The target is a DUF7344 domain-containing protein from Haladaptatus, possibly a single domain of it.

Target sequence: MTNSPNVSDDTTAQLDQIFDILAHNHRRHALSYLIARDDGVASITELLECVGESAPDGVTGDTDSESTKNLQLSLTHIHLPKMDAAGIIDYDTRSETAHYHETRRLEQYLALAEKIGVQG

Starting nanobody, numbered sequentially: QVQLVESGGGLVQAGGSLRLSCAASGSIDVIFNMGWYRQAPGKQREVVATSLLRGSTYYADSVKGRFTISRDNDKNTVDLQMNNLKPEDTADYYCRAIELSVSRPIERYWGQGTQVTVSS

Structure prediction before any mutation:
């Protein structure tokens, strides 16, 4: 019988999980868009557009459509599932939407990183 | 503890331009997002454009190519340059800021709004 589901006994695991989420540019951009939403909800199309702006049509293959397809696959099969498994979002593959849930520790790490800059 | 002050709204003919400005003041930690929302009569408030902390931007499809958001992190201001205005852009425009803090929960702020009327 657990009497303390609080954060103290999983601080290292939660820290690693949040850093894993924040370690990828596409996940940071998707989260930034979701956090900016009034209701925290976005479609996959909106997220693809946001992430595509941060990862312009570069030389990842022969065509831009192949690069866009790869971005869509990584977003829907890797990034969104990771954020969902971490409890940062609810990812509904049938409706193709994501719903950000306020995650205080993630937001604190973003605030701390911005205050201290990149010197550390 | 953050106060948002908007300016720049008014009446303009279709095809014209306006520049909205919003300044955040008060006891500020980290302003993560600043942006503009609008609400037309009888409609839900919708996002127009947001400027995220690391220079990422988002634009609603209806304004892409016509509106440009710019942000000054030193002054905590966000401007919206609106070009080629159309009657459907008529709305109350609201500044929104999202404050992150190391020690406090996320805070979300709204301005009072500024009216934009686009006549044909």
């Amino acid at each position: 019988m657990t009497n303390s589901p609080n954060v103290s006994d999983d601080t290292t695991a939660q820290l690693d999980q949040i850093f894993d989420i924040l370690a990828h540019n596409h996940r940071r951009h998707a989260l930034s868009y979701l956090i900016a939403r009034d209701d925290g909800v976005a479609s996959i199309t909106e997220l693809l557009e946001c992430v595509g702006e941060s990862a312009p049509d570069g030389v990842t293959g022969d065509t831009d459509s192949e690069s866009t397809k790869n971005l869509q696959l990584s977003l829907t099969h890797i990034h969104l599932p990771k954020m969902d498994a971490a409890g940062i979002i609810d990812y509904d593959t049938r409706s193709e939407t994501a719903h950000y849930h306020e995650t205080r520790r993630l937001e604190q790490y973003l605030a701390l990183a911005e205050k201290i800059g990149v010197q550390g | 503890q953050v106060q948002l002050v908007e300016s720049g709204g008014g009446l303009v003919q279709a095809g014209g331009s306006l520049r909205l400005s919003c300044a955040a003041s008060g006891s500020i930690d980290v302003i993560f997002n600043m942006g503009w929302y609008r609400q037309a009569p009888g409609k839900q408030r919708e996002v127009v454009a947001t400027s995220l902390l690391r220079g990422s931007t988002y634009y609603a499809d209806s304004v892409k190519g016509r509106f440009t958001i710019s942000r000054d992190n030193d002054k905590n201001t966000v401007d919206l340059q609106m070009n080629n205005l159309k009657p459907e852009d008529t709305a109350d425009y609201y500044c929104r800021a999202i404050e992150l803090s190391v020690s406090r929960p996320i805070e979300r702020y709204w301005g009072q709004g500024t009216q934009v009327t686009v006549s044909s």

All structures and binding effects here are model predictions, so experiments might show something different.

The binder's Asn33, in CDR1, rests against the target's Ala36. Is the nanobody a worse binder after N33V than its parent, the starting design?

Result: No, it is predicted to bind better, and this mutant becomes the parent. Valine keeps the Ala36 contact, while the binder's Val30 gains one with target Glu114. A small nonpolar side chain probably suits alanine's methyl group better than an amide does.

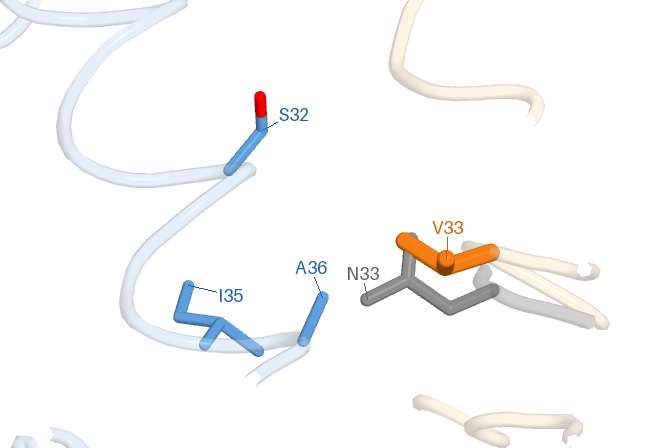
N33V, with the old side chain gray, the new one orange, and target Ser32, Ile35 and Ala36 blue. Throughout, dashed lines are the polar contacts of just the one model drawn; the text follows the consensus of the predictions, so the two can differ.

In CDR2, Leu52 grazes target Ser32, Tyr33, Ala36 and Cys50. What does L52M do to target engagement?

Result: Probably nothing, by the prediction, so the parent stays. Methionine brushes the same residues except Cys50, apparently exchanging one loose hydrophobic fit for another. A salt bridge appears between binder Arg108 and target Glu102, without evident benefit.

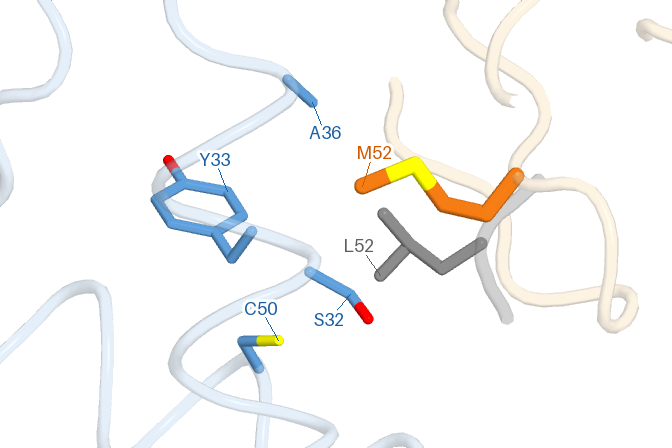
L52M beside target Ser32, Tyr33, Ala36 and Cys50.

In CDR3, Leu100 lies against target Glu107, Leu110 and Ala111, and Pro105 skims target Arg104. How does a mutant carrying L100F and P105L bind compared with the parent?

Result: It is predicted to bind far more weakly and is dropped. No reliable bound arrangement emerges, so there are no new contacts to read. The ring may crowd the target helix, or losing proline may loosen the loop.

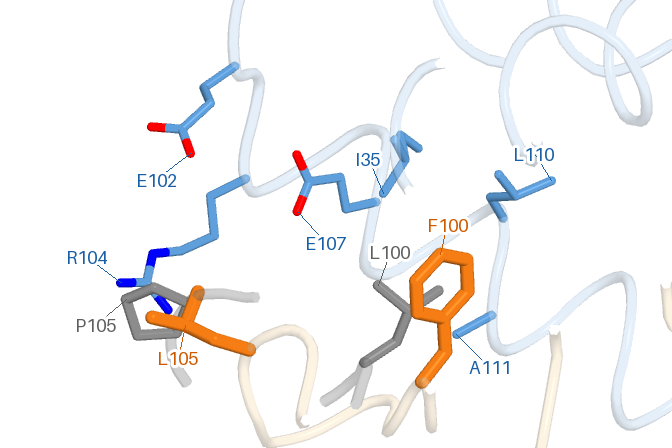
L100F and P105L with target Arg104, Glu107, Leu110 and Ala111.

Ser56 of CDR2 lightly touches target His29 and Ser54. Is S56A enhancing, neutral or detrimental for affinity?

Result: Neutral in the model, and the parent stands. Alanine just reaches target Cys50 and Ser54, and binder Arg108 again pairs with target Glu102. The serine hydroxyl seems to contribute little.

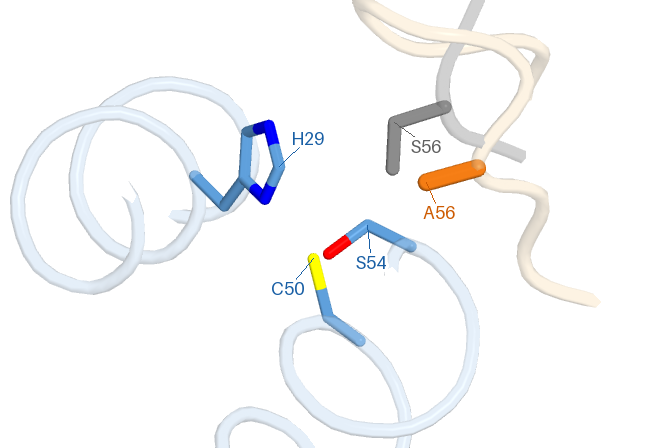
S56A near target His29, Cys50 and Ser54.

S56G removes that same side chain near target His29 and Ser54, while S103T alters a CDR3 serine that grazes target Arg104. Is their joint effect on affinity positive, negative or null?

Result: Positive, with a large predicted gain, and both mutations enter the parent. Gly56 brushes target Glu53, Thr103 makes a backbone hydrogen bond to Arg104, and framework Tyr37 hydrogen-bonds to target Asp38. Glycine's flexibility or threonine's branching may help the loops settle, but neither can be credited alone.

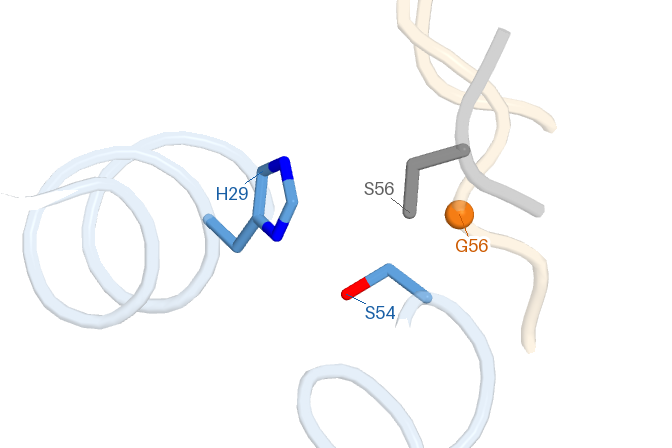
S56G with target His29 and Ser54.

The binder's Tyr58, in CDR2, leans on target Tyr33. Does Y58H make the nanobody less effective at binding?

Result: No, it is predicted to be about equally effective, and tyrosine stays. Histidine meets target Tyr33 and Cys50, suggesting that either ring can cover this patch.

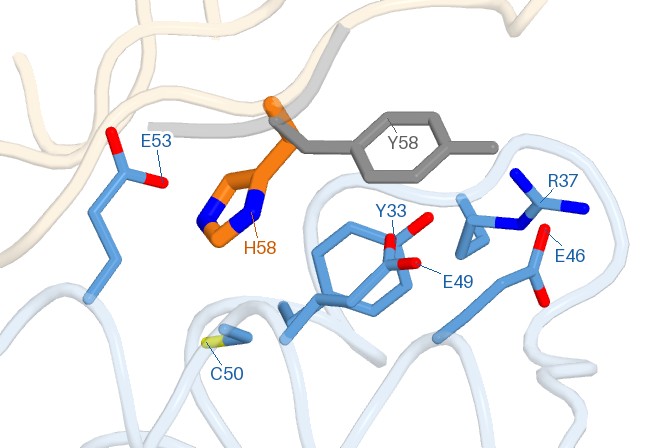
Y58H among target Tyr33, Glu46, Glu49 and Cys50.

Its CDR2 neighbor Tyr59 has no lasting contact with the target. Is the Y59R mutant a worse binder than the parent?

Result: Yes, it is predicted to bind worse and is discarded. Arg59 makes a backbone hydrogen bond to target Glu49 but no salt bridge, and binder Tyr37 loses its bond to target Asp38. The added charge seems to earn nothing, despite the acidic surroundings.

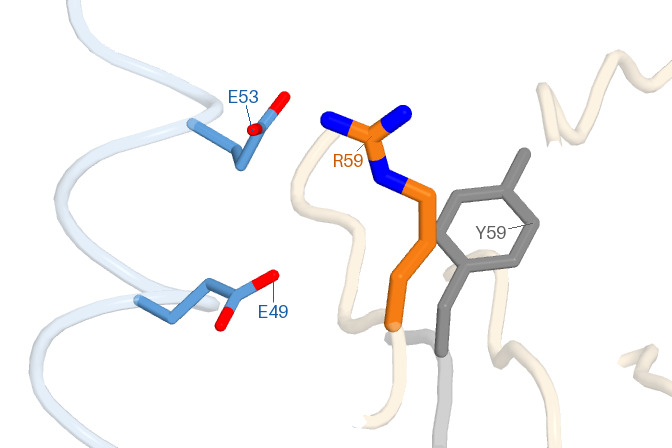
Y59R near target Glu49 and Glu53.

Thr50 in CDR2 just reaches target Ala36, and Arg96 in CDR3 forms a salt bridge with target Asp38. What follows for engagement from T50V with R96P?

Result: Weaker engagement is predicted, so neither is kept. Val50 settles against target Tyr33, but Pro96 has no steady partner. Among other shifts, binder Val30 leaves target Ala111 and Glu114, and binder Asp61 approaches the like-charged target Glu49. The lost salt bridge is a plausible cause, though the two mutations are not separated.

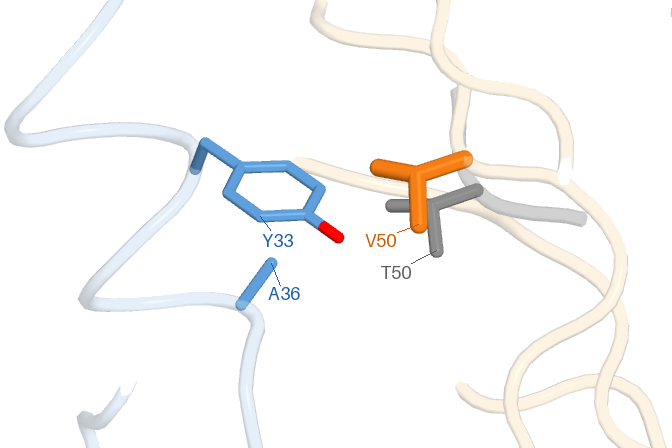
T50V beside target Tyr33 and Ala36.

Ser101 of CDR3 makes a backbone hydrogen bond to target Arg104. How does the S101L mutant bind relative to the parent?

Result: More weakly, in the model, so serine remains. Leucine loses that bond and only skims target Gln108 and Ala111. Binder Val30 and Tyr37 also lose contacts, so the added bulk may shift the whole nanobody.

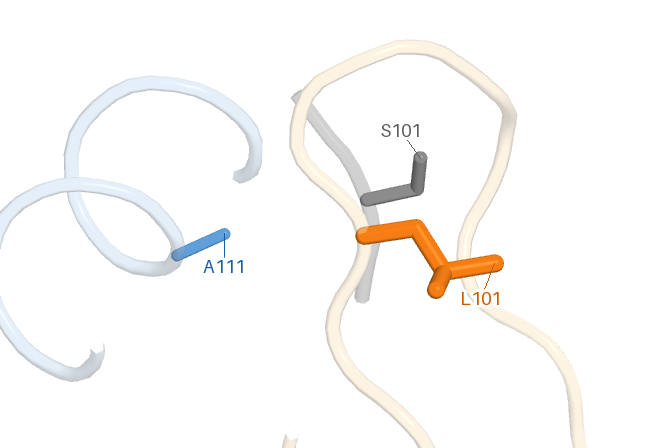
S101L next to target Ala111.

Return to the binder's Leu100, seated against target Glu107, Leu110 and Ala111. Would you class L100Y as enhancing, neutral or detrimental?

Result: Detrimental to predicted affinity, and the parent is unchanged. Tyrosine contacts target Ile35, Leu110 and Ala111. Binder Arg54 gains hydrogen bonds to the target backbone, but binder Val30 and Tyr37 lose contacts. Both mutants with a ring at position 100 fare worse, suggesting that the site fits leucine better.

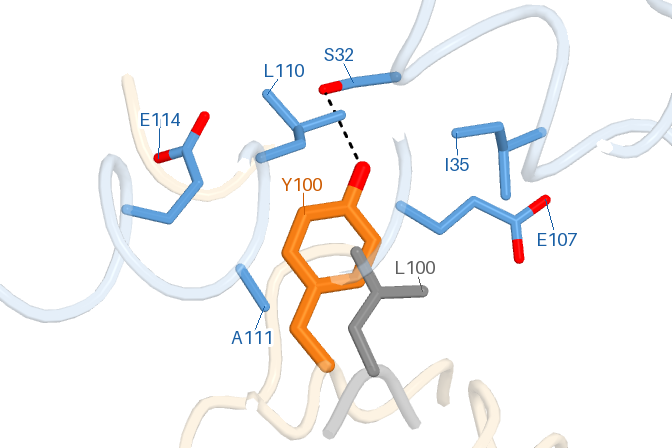
L100Y among target Ile35, Glu107, Leu110 and Ala111.

In CDR1, Phe32 presses on target Ser32, Leu110 and Glu114. Is the effect of F32L on affinity positive, negative or null?

Result: Positive, as computed, and this mutant is the new parent. Leucine contacts target Ser32, Ile35 and Leu110. Binder Arg54 gains contact with target Gly117 and a hydrogen bond to the Glu114 backbone, although binder Val30 leaves Glu114 and binder Ser101 loses its hydrogen bond. The smaller side chain may nestle more easily between the target's helices.

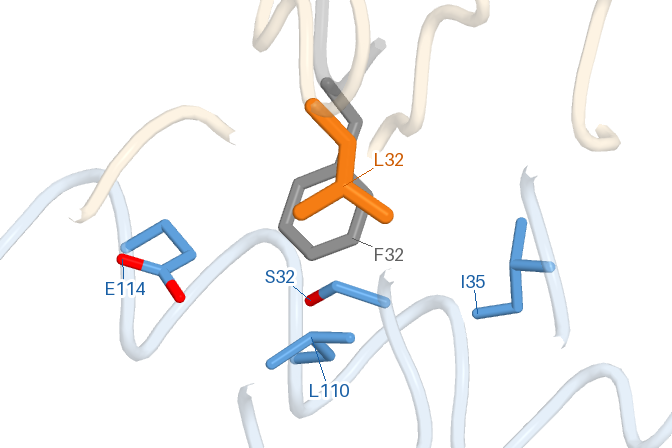
F32L with target Ser32, Ile35, Leu110 and Glu114.

Next door in CDR1, Val33 sits on target Ala36. Does V33Y render the binder less effective?

Result: Yes, predicted binding is weaker, and valine is retained. Tyrosine still meets Ala36, but binder Arg54 loses its hold on target Glu114, Gly117 and Val118 and ends up near the positively charged target Arg28. The large ring probably disturbs how the neighboring loop sits.

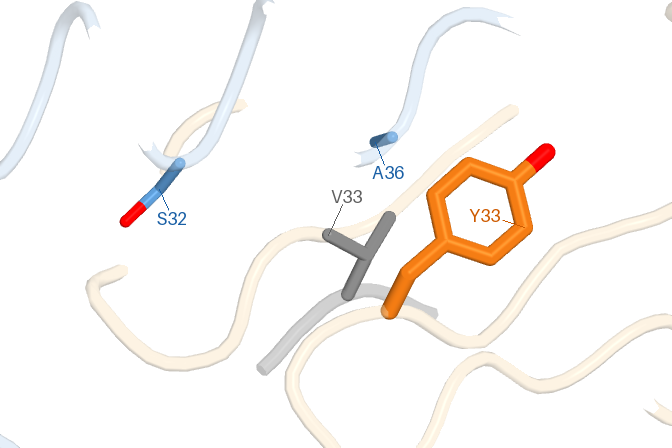
V33Y beside target Ser32 and Ala36.

Val102 in CDR3 lies against target Ala111 and Leu112 and makes a backbone hydrogen bond to target Gln108. Is the nanobody a worse binder after V102I?

Result: No, it is expected to bind about the same, so the parent stays. Isoleucine preserves all these interactions, and its extra carbon apparently adds little.

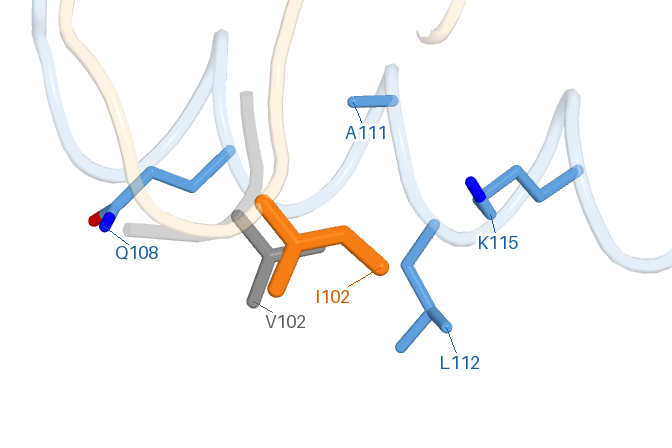
V102I with target Gln108, Ala111, Leu112 and Lys115.

Thr103 of CDR3 has its backbone hydrogen bond to target Arg104. What consequence would you expect T103Q to have for engagement?

Result: Essentially no change is predicted, and threonine stays. Glutamine loses the bond and merely grazes Arg104. That bond therefore seems dispensable here, which cautions against using it to explain the earlier gain from S56G with S103T.

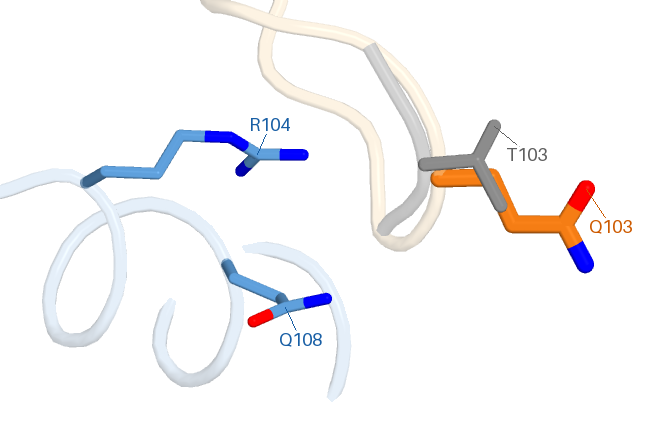
T103Q near target Arg104 and Gln108.

In CDR2, Thr57 makes glancing contact with target Glu49, Cys50 and Glu53. How does the T57D mutant bind compared with the parent?

Result: Much as the parent does, in the model, and it is not adopted. Aspartate has no steady target contact, which may spare it repulsion from the glutamates. Binder Arg54 loses its hydrogen bond to the target's Glu114 backbone at no apparent cost.

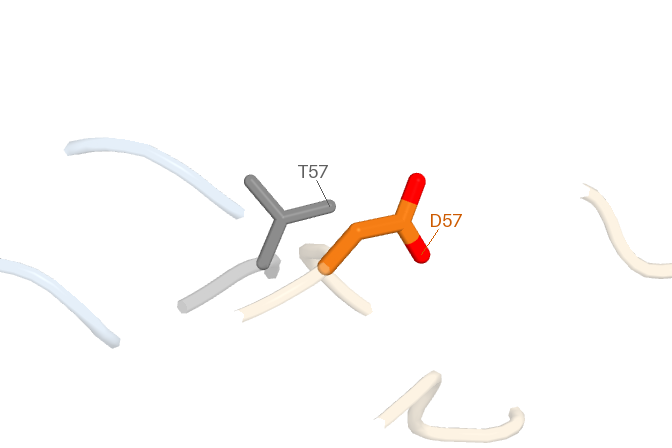
T57D, with no target residue close enough to be drawn.

In CDR3, Ile98 rests on target Ile35 and Ala36, and Ile106 on target Glu107. Are I98T and I106K together enhancing, neutral or detrimental?

Result: Enhancing for predicted affinity, and both are kept. Thr98 retains Ala36, while Lys106 lies against Ile35 and Glu107 and forms salt bridges with target Glu102 and Glu107. Binder Val33, Thr50 and Leu52 gain contacts with target Ser32, Tyr33 and His29, respectively. Charge pairing is a likely contributor, but neither mutation is tested alone.

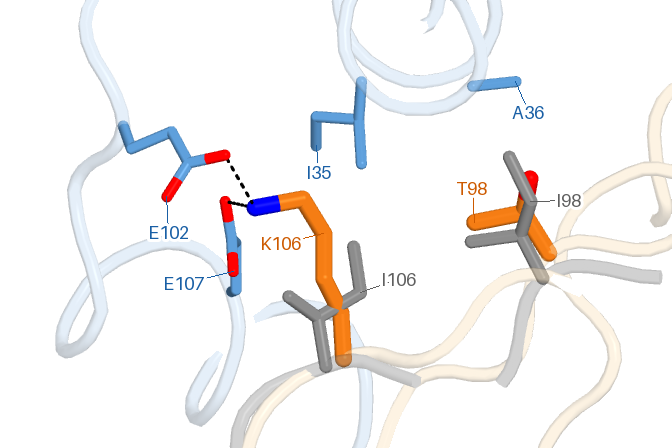
I98T and I106K with target Ile35, Ala36, Glu102 and Glu107.

This mutant is the best design overall, carrying F32L, N33V, S56G, I98T, S103T and I106K. It is predicted to bind far better than the starting nanobody, with a confidently modelled interface.

Final sequence: QVQLVESGGGLVQAGGSLRLSCAASGSIDVILVMGWYRQAPGKQREVVATSLLRGGTYYADSVKGRFTISRDNDKNTVDLQMNNLKPEDTADYYCRATELSVTRPKERYWGQGTQVTVSS

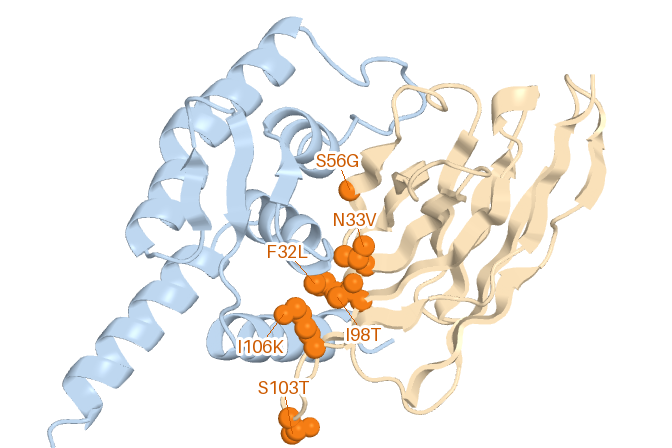
The final complex, with the target pale blue, the binder pale orange and side chains that differ from the start as orange spheres.

What, then, does this target want from a binder? The predictions favor modest aliphatic side chains against its helices: binder Leu32 on target Ile35 and Leu110, Val33 on target Ala36, Leu100 on target Leu110 and Ala111, and valine or isoleucine at 102 on target Ala111 and Leu112. A ring at binder position 58 covers target Tyr33.

Around this core, the favored design pairs opposite charges: binder Lys106 with target Glu102 and Glu107, Arg96 and Arg108 with target Asp38, Arg54 with target Glu114, Lys64 with target Glu49, and Asp29 with target Lys115. In the binder, Gly56 with Thr103, and Thr98 with Lys106, are supported only as pairs.

The predictions argue against tyrosine at binder positions 33 and 100, leucine at 101 and arginine at 59, and against combining T50V with R96P or, above all, L100F with P105L.